The target is a bacterial anticodon-binding domain-containing protein, possibly a single domain of it.

Target sequence: MHRVIYGAIERFLGIYLENTAGVLPLWLSPVQAIILPISDKHGKYAHGICDKLNYAGIRVEIDDRSESVGRKIRDAELQKIPYMLIVGNKEIEAEKVAVRKYGEGDLGQLELEKIINNIREEK

Starting nanobody, numbered sequentially along the chain: QVQLVESGGGLVQAGGSLRLSCAASGIIFRATDMAWYRQDPGKQRALVARIEKGGYLDYDDSVKGRFTISRDNAKNTVHLQMNSLKPEDTAVYYCNADNIRRAEDYWGQGTQVTVSS

A model of the two together, with the target as the first chain:
Amino acid sequence: MHRVIYGAIERFLGIYLENTAGVLPLWLSPVQAIILPISDKHGKYAHGICDKLNYAGIRVEIDDRSESVGRKIRDAELQKIPYMLIVGNKEIEAEKVAVRKYGEGDLGQLELEKIINNIREEK
Amino acid sequence: QVQLVESGGGLVQAGGSLRLSCAASGIIFRATDMAWYRQDPGKQRALVARIEKGGYLDYDDSVKGRFTISRDNAKNTVHLQMNSLKPEDTAVYYCNADNIRRAEDYWGQGTQVTVSS
Repeated sequence: MHRVIYGAIERFLGIYLENTAGVLPLWLSPVQAIILPISDKHGKYAHGICDKLNYAGIRVEIDDRSESVGRKIRDAELQKIPYMLIVGNKEIEAEKVAVRKYGEGDLGQLELEKIINNIREEK
Repeated sequence: QVQLVESGGGLVQAGGSLRLSCAASGIIFRATDMAWYRQDPGKQRALVARIEKGGYLDYDDSVKGRFTISRDNAKNTVHLQMNSLKPEDTAVYYCNADNIRRAEDYWGQGTQVTVSS
């Protein structure tokens, strides 16, 4: 009984990943969100966002390399990270983040609390 | 095939001006954010100026008020007007095209700007 249950989970996950082309559900994703500062000067804001997400129990990373934001997005999509939070001058001024969701694209500029709620409600 | 071709670099005395141009082909220019980066010897590239597809402008603090980025969507070009040049502006300047929606980025070959005392 116990062994059969674990085997069924492995087979189910295999079928799930085959049907989704390797995309994990959000609650299983090792990195749920990644913060993508447009340039070095946005780093302080990006780290503040990271701290708030960590406090809310969200698995988050920052890509603060000296790369274009387009390259940071490409790398995050290759890793199939569910949420990409882009931050530049406009986001700092508005106290928001520009949100891109894997598979859905640009969702616009949103308040951080809305993203936290979306991630918590999404299974 | 995507190409970004920079021009307008060169040697100039401090206080002078240069105008950099970048001609883009093989991209959907109107849908693309354009930027100029610079690379000092032995350092990583750093953003100088950025103009989004919607016209939003962003400048590094060290060039604000001296440099002006502009774009011509009809000619698929981006320009950097560099006024009141200083020796510390000496660097290789790179044109960057960044299509965030398609997650694509492209770079030109770079053009040398040298500002003498």

All structures and binding outcomes described here come from computation, and none has been measured.

## Variant 1: E104Y

The mutation E104Y, in CDR3, is predicted to be strongly deleterious. Glu104 only grazes target Arg74, and the larger tyrosine does little more, brushing Gly70 and Arg74. In the framework, Arg45 gains a salt bridge to target Glu67, while Gln44 loses its hydrogen bond to target Ser66. These shifts hardly explain so large a penalty, although a negative charge may be useful near this arginine-bearing helix. The starting sequence remains the working design.

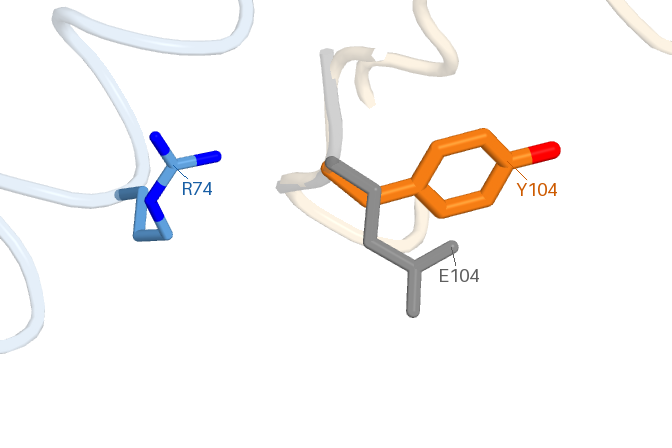
E104Y beside target Arg74, with the old side chain in gray, the new one in orange and target residues in blue. In every panel, a dashed line is a polar contact in that particular model; the text counts only contacts that most of the models share.

## Variant 2: D105N

D105N, also in CDR3, gives a much poorer predicted binder. Asp105 hydrogen-bonds to target Ser68 and rests against Arg71, but lies close to the like-charged Glu67. Asparagine removes that repulsion, keeps both contacts and adds one with Gly70. Binder Asp98 gains a hydrogen bond to Ser68, while Ala103 loses its contact with target Ile73. The local chemistry looks reasonable and offers no clear explanation. Asp105 stays.

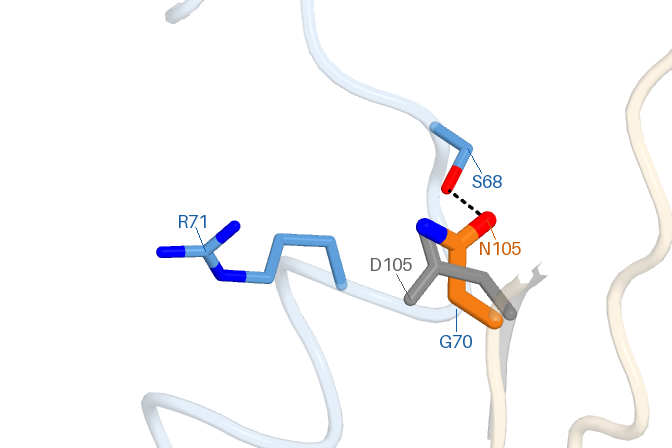
D105N with target Ser68, Gly70 and Arg71.

## Variant 3: I100R

I100R is predicted to be beneficial and enters the working design. At this CDR3 position, both residues lie against Val69 and Ile73 of the target helix and hydrogen-bond through their backbone to the target's own Arg100. The unchanged contacts leave the gain unexplained. Arginine's long aliphatic stem can, however, cover a hydrophobic surface while its charged tip stays solvated.

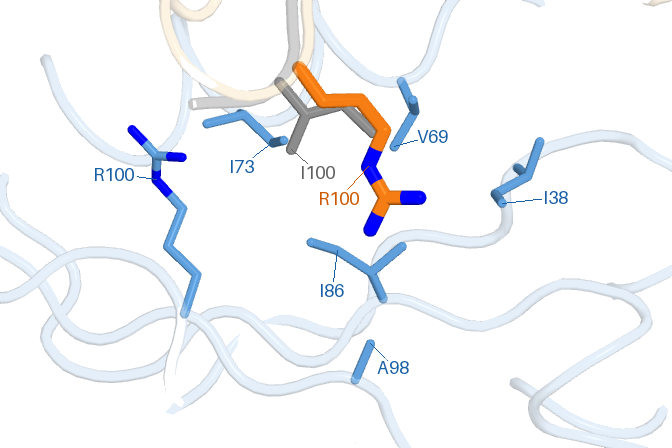
I100R among target Ile38, Val69, Ile73, Ile86, Ala98 and Arg100.

## Variant 4: D58N

In CDR2, D58N is expected to hurt severely and is discarded. Asp58 forms a salt bridge with target Lys41 and a hydrogen bond with Asn89, whereas the variant cannot be placed reliably on the target. Since asparagine is nearly the same size and can still form hydrogen bonds, the missing negative charge is the likely cause.

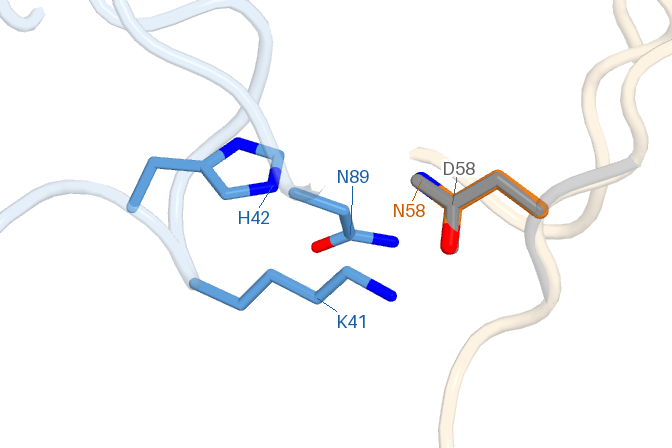
D58N, overlaid on the earlier pose, with target Lys41, His42 and Asn89.

## Variant 5: R101E

R101E yields a better predicted binder and is retained alongside I100R. This CDR3 residue hydrogen-bonds to target Arg100 through its backbone both before and after the mutation. With no new contact to credit, a plausible inference is electrostatic: a negative side chain suits the vicinity of a target arginine better than a positive one.

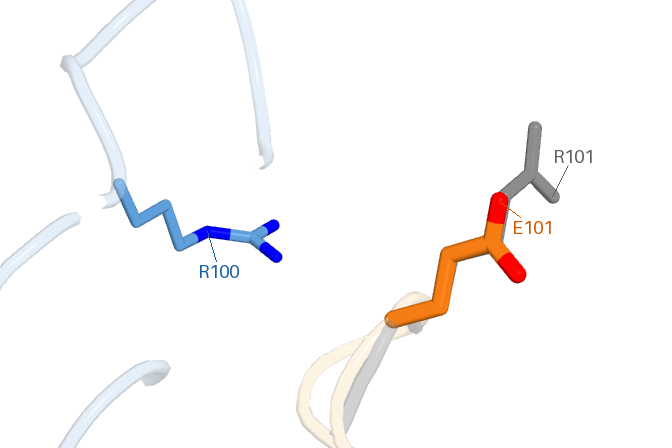
R101E beside target Arg100.

## Variant 6: R100F and E104D

Together, the CDR3 mutations R100F and E104D are predicted to be strongly deleterious. Binder Arg100 here contacts target Val69, Ile73 and Ile86. Phenylalanine keeps Ile73 and the backbone hydrogen bond, but exchanges Val69 and Ile86 for Asp106. The shorter Asp104 skims Gly70 and no longer reaches Arg74. Binder Asp98 also loses contacts with Ser68 and Val69, though framework Tyr37 now meets Ser68. Either mutation could be responsible, and neither is kept.

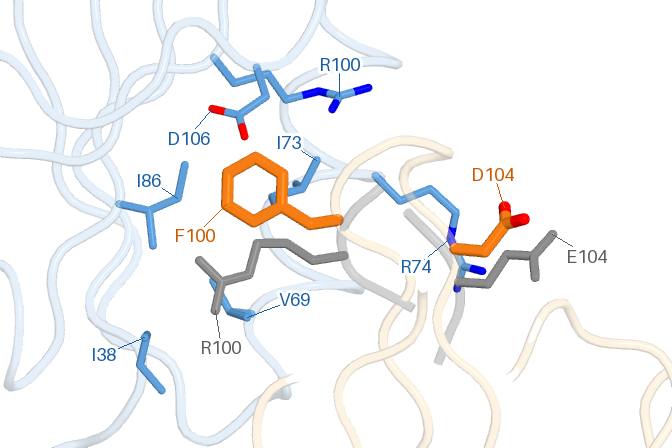
R100F and E104D with target Ile38, Val69, Ile73, Arg74, Ile86, Arg100 and Asp106.

## Variant 7: D58E and D105G

The combination of D58E in CDR2 and D105G in CDR3 is expected to help, and both join the working design. Glu58 keeps the negative charge and the hydrogen bond to target Asn89, trading the Lys41 salt bridge for a hydrogen bond to His42. Gly105 gives up the aspartate's bond to Ser68 and its salt bridge with Arg74, but escapes the repulsion from Glu67.

The framework also settles differently. Arg45 bonds to the backbone of target Ser66, and Leu47 meets Asp40 and Lys41, while Gln44 and Asp98 lose some hydrogen bonding. This comparison alone cannot apportion the benefit.

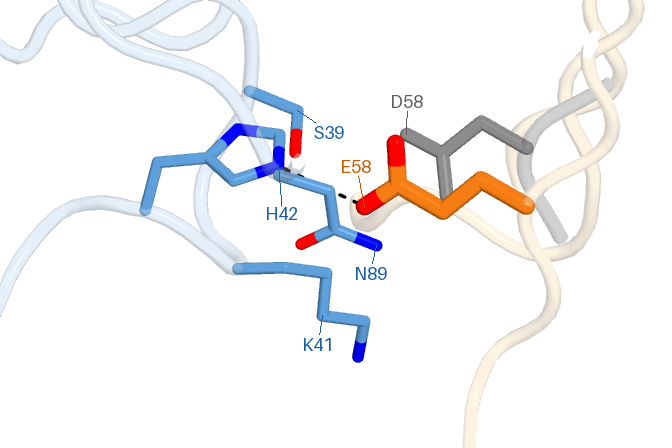
D58E with target Ser39, Lys41, His42 and Asn89.

## Variant 8: G105D

The reversion G105D, which leaves Glu58 in place, is predicted to be deleterious. Aspartate recovers its interactions with target Ser68, Arg71 and Arg74, along with its proximity to Glu67. Gln44, Glu58 and Tyr59 of the binder gain hydrogen bonds, but the new bonds from Arg45 to Ser66 and from Leu47 to Asp40 disappear. Glycine therefore contributes in its own right, perhaps by letting the framework approach the target loops, and it stays.

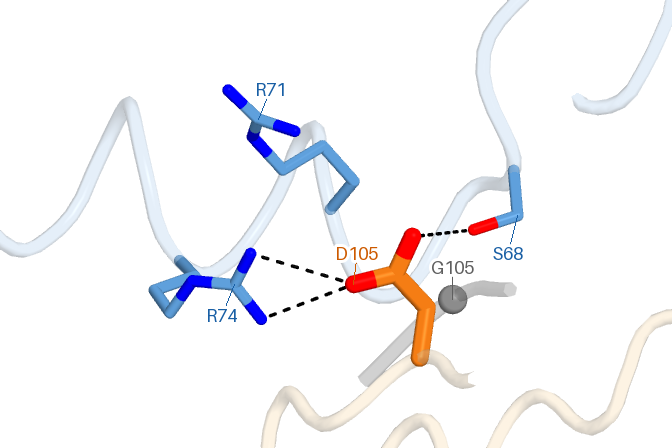
G105D with target Ser68, Arg71 and Arg74.

## Variant 9: E52R and Y106S

Pairing E52R in CDR2 with Y106S in CDR3 produces a far poorer predicted binder, which is set aside. No dependable binding mode emerges. Glu52 had formed a salt bridge with target Lys90, so arginine would put like charges together. Binder Tyr106 had only brushed target Ser68, but may support its own loop. Charge reversal is the more obvious suspect, though the two effects are not separated.

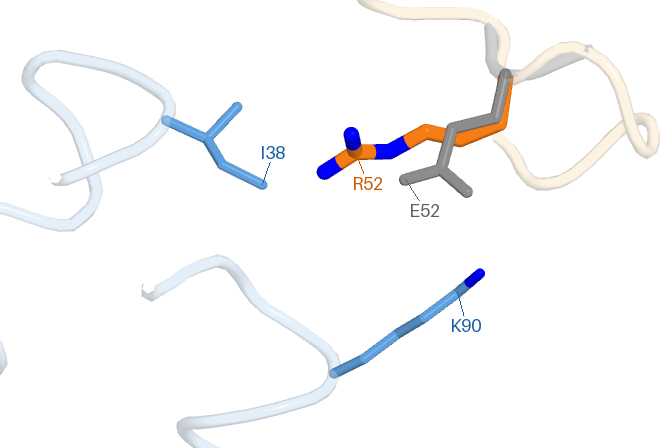
E52R, overlaid on the earlier pose, with target Ile38 and Lys90.

## Variant 10: G105Y

G105Y is expected to hurt. Where glycine makes only glancing contact with target Ser68 and Arg71, tyrosine lies along Gly70, Arg71 and Arg74. Binder Tyr37 and Asp98 gain contacts with Ser68, but Gln44 switches from the backbone of Ser66 to its side chain, and Arg45 loses its bonds to that residue. As with aspartate, a side chain here seems to cost the framework its fit. Gly105 is retained.

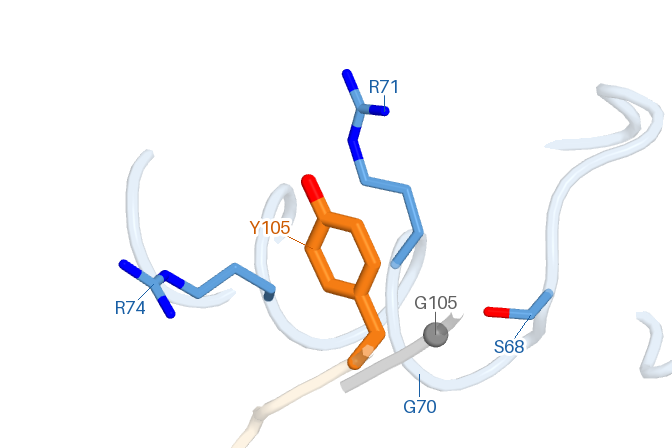
G105Y with target Ser68, Gly70, Arg71 and Arg74.

## Variant 11: D98N

D98N, in CDR3, is predicted to be highly deleterious and is not adopted. Asp98 sits against target Ser68 and hydrogen-bonds to the backbone of Gly70, at the start of a helix. With asparagine, the placement of the nanobody becomes uncertain. A helix's first turn exposes backbone NH groups and a partial positive charge, which a carboxylate probably satisfies better than a neutral amide.

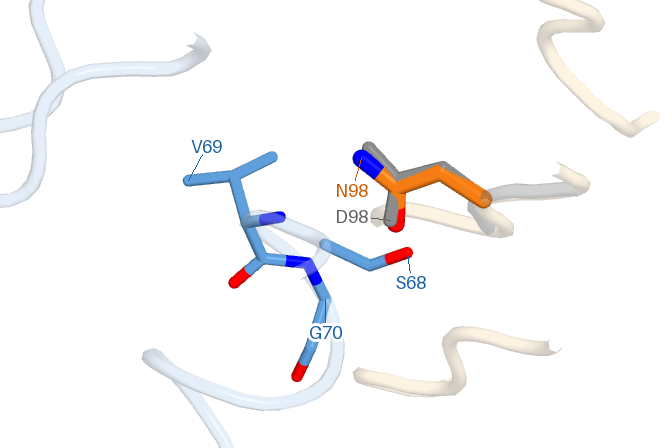
D98N, overlaid on the earlier pose, with target Ser68, Val69 and Gly70.

## Variant 12: Y56V and E101R

The variant carrying Y56V in CDR2 and the CDR3 reversion E101R is a much poorer predicted binder. Its complex cannot be modelled with confidence. Tyr56 had covered target Asn89 and Lys90, a surface that valine is probably too short to span. Glu101 had lightly touched target Arg100 and Asp106, and arginine was already the less favored residue at 101. Both mutations may contribute, and the working design is unchanged.

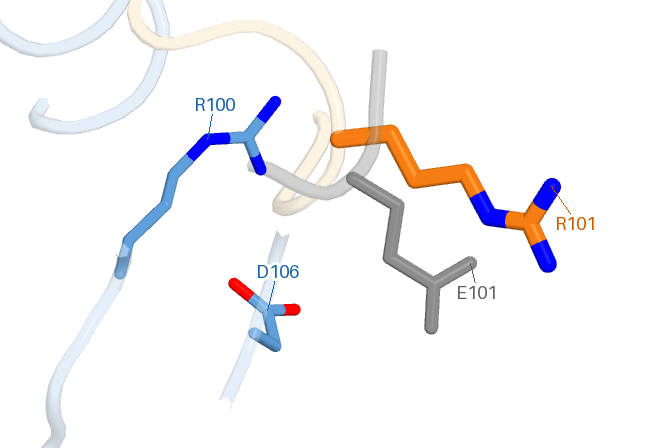
E101R, overlaid on the earlier pose, with target Arg100 and Asp106.

## Variant 13: R100Y

R100Y is predicted to be deleterious, so arginine stays. Tyrosine preserves the backbone hydrogen bond to target Arg100, but leaves Val69 for Ile73, Ile86 and Asp106. Binder Asp98 gains a bond to the Val69 backbone, while Asn96 loses one to Ser68. Phenylalanine also moved off Val69, suggesting that a rigid ring fits this patch less well than a flexible chain.

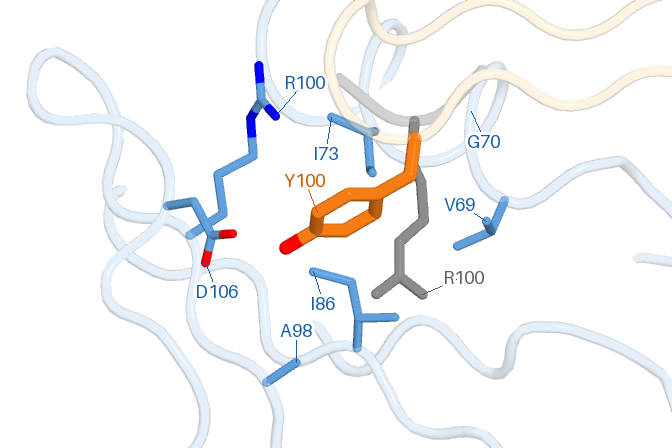
R100Y with target Val69, Gly70, Ile73, Ile86, Ala98, Arg100 and Asp106.

## Variant 14: N99L

N99L is expected to hurt considerably and is dropped. Asn99 in CDR3 only grazes target Gly70, and leucine makes no consistent contact. The losses occur farther away, where binder Arg50 leaves target Ile38, Tyr56 leaves Lys90, and Asp60 loses its salt bridge with Lys41. Asparagine may therefore hold CDR3 in a shape that positions the rest of the nanobody.

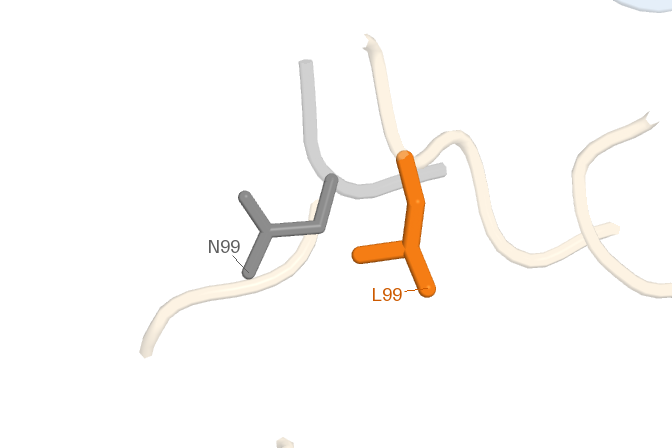
N99L, with the old binder overlaid on the new pose and no target residue close enough to draw.

## Variant 15: E104H

E104H gives a far poorer predicted binder, and Glu104 remains. The glutamate merely skirts target Gly70, Arg71 and Arg74, yet histidine leaves the nanobody without a well-defined position. Like tyrosine, it replaces a flexible acid with a ring. Longer-range attraction to the arginines, or an effect on loop shape, could explain a sensitivity that direct contacts do not.

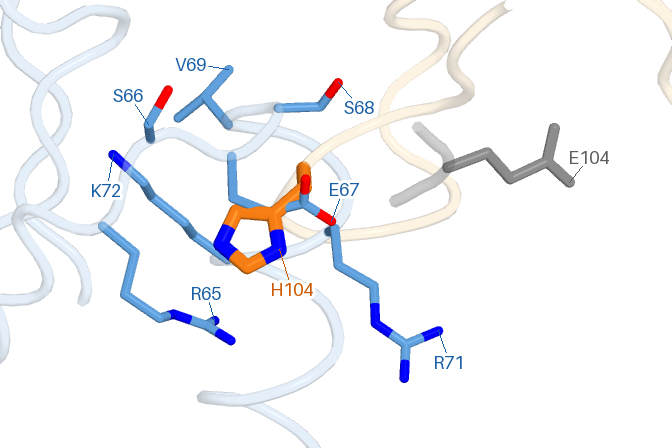
E104H, overlaid on the earlier pose, with target Arg65 to Val69, Arg71 and Lys72.

## Variant 16: E101D

E101D is predicted to be neutral, and the working design keeps glutamate. The shorter aspartate maintains a light contact with target Arg100 and loses the one with Asp106. This tolerance fits the inference that charge matters more than reach at this CDR3 position.

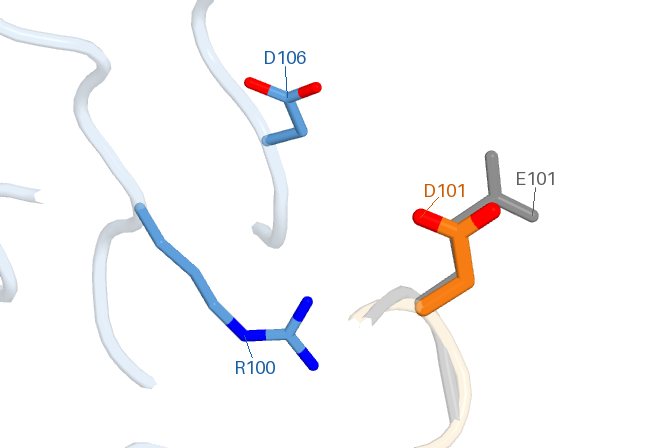
E101D with target Arg100 and Asp106.

## Variant 17: A97M

A97M is expected neither to help nor to hurt, and is not taken up. Ala97, at the base of CDR3, scarcely meets target Ser68, and methionine has no lasting target contact. Binder Tyr37 gains a contact with Ser39, and Asp98 bonds to Ser68 and the Val69 backbone, while Asn96 releases Ser68. The added bulk probably points away from the interface.

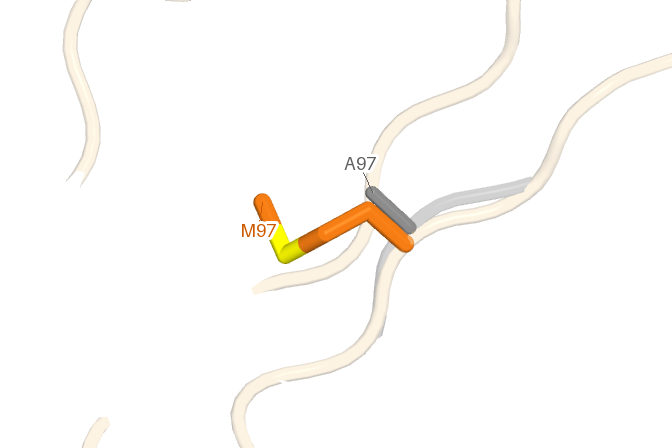
A97M, with no target residue close enough to draw.

## Variant 18: R50M and E104H

R50M in CDR2, combined with E104H in CDR3, is predicted to be strongly deleterious and is rejected. Arg50 had rested against target Ile38 and Glu104 had skirted Gly70, Arg71 and Arg74, but the variant has no credible placement. E104H did the same alone, so methionine evidently fails to rescue it, and its own effect remains unknown.

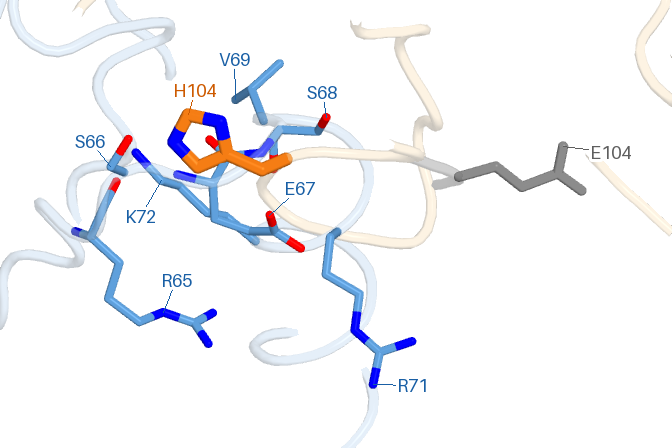
E104H, overlaid on the earlier pose, with target Arg65 to Val69, Arg71 and Lys72.

## The resulting design

The best design is variant 7, which carries D58E, I100R, R101E and D105G. It is a far better predicted binder than the starting nanobody, and its interface is modelled with confidence.

Final sequence: QVQLVESGGGLVQAGGSLRLSCAASGIIFRATDMAWYRQDPGKQRALVARIEKGGYLEYDDSVKGRFTISRDNAKNTVHLQMNSLKPEDTAVYYCNADNRERAEGYWGQGTQVTVSS

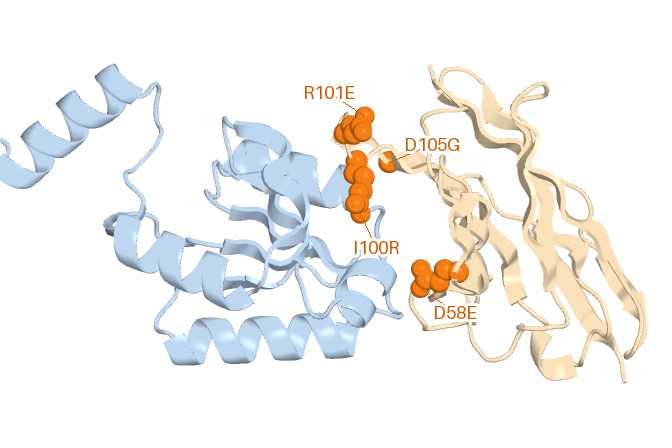
The final complex, with the target in pale blue, the binder in pale orange and side chains that differ from the start as orange spheres.

## What the target asks of a binder

Along the target helix containing Val69 to Arg74, the predictions favor a CDR3 with Asp98 bonded to the Gly70 backbone, a flexible Arg100 over Val69, and Ala103 against Ile73 and Arg74. They also favor either acid at binder position 101, near target Arg100, and retention of Asn99 and Glu104 despite their sparse contacts. Glycine is preferred at 105, apparently allowing framework Gln44 and Arg45 to engage target Ser66, with Trp107 at Glu67.

Around target Ile38 to His42, Asn89 and Lys90, the favored design uses an acid at binder position 58, with Asp60 paired to Lys41 and Glu52 to Lys90. Leu47, Arg50 and Tyr56 supply packing, although none of these three, nor Glu52 or Asp60, is tested alone.

The predictions argue against neutralizing the acids at 58 and 98, placing rings at 100, 104 or 105, and using leucine at 99 or arginine at 101. Overall, they favor well-placed negative charges and a close framework fit over extra contacts from bulkier side chains.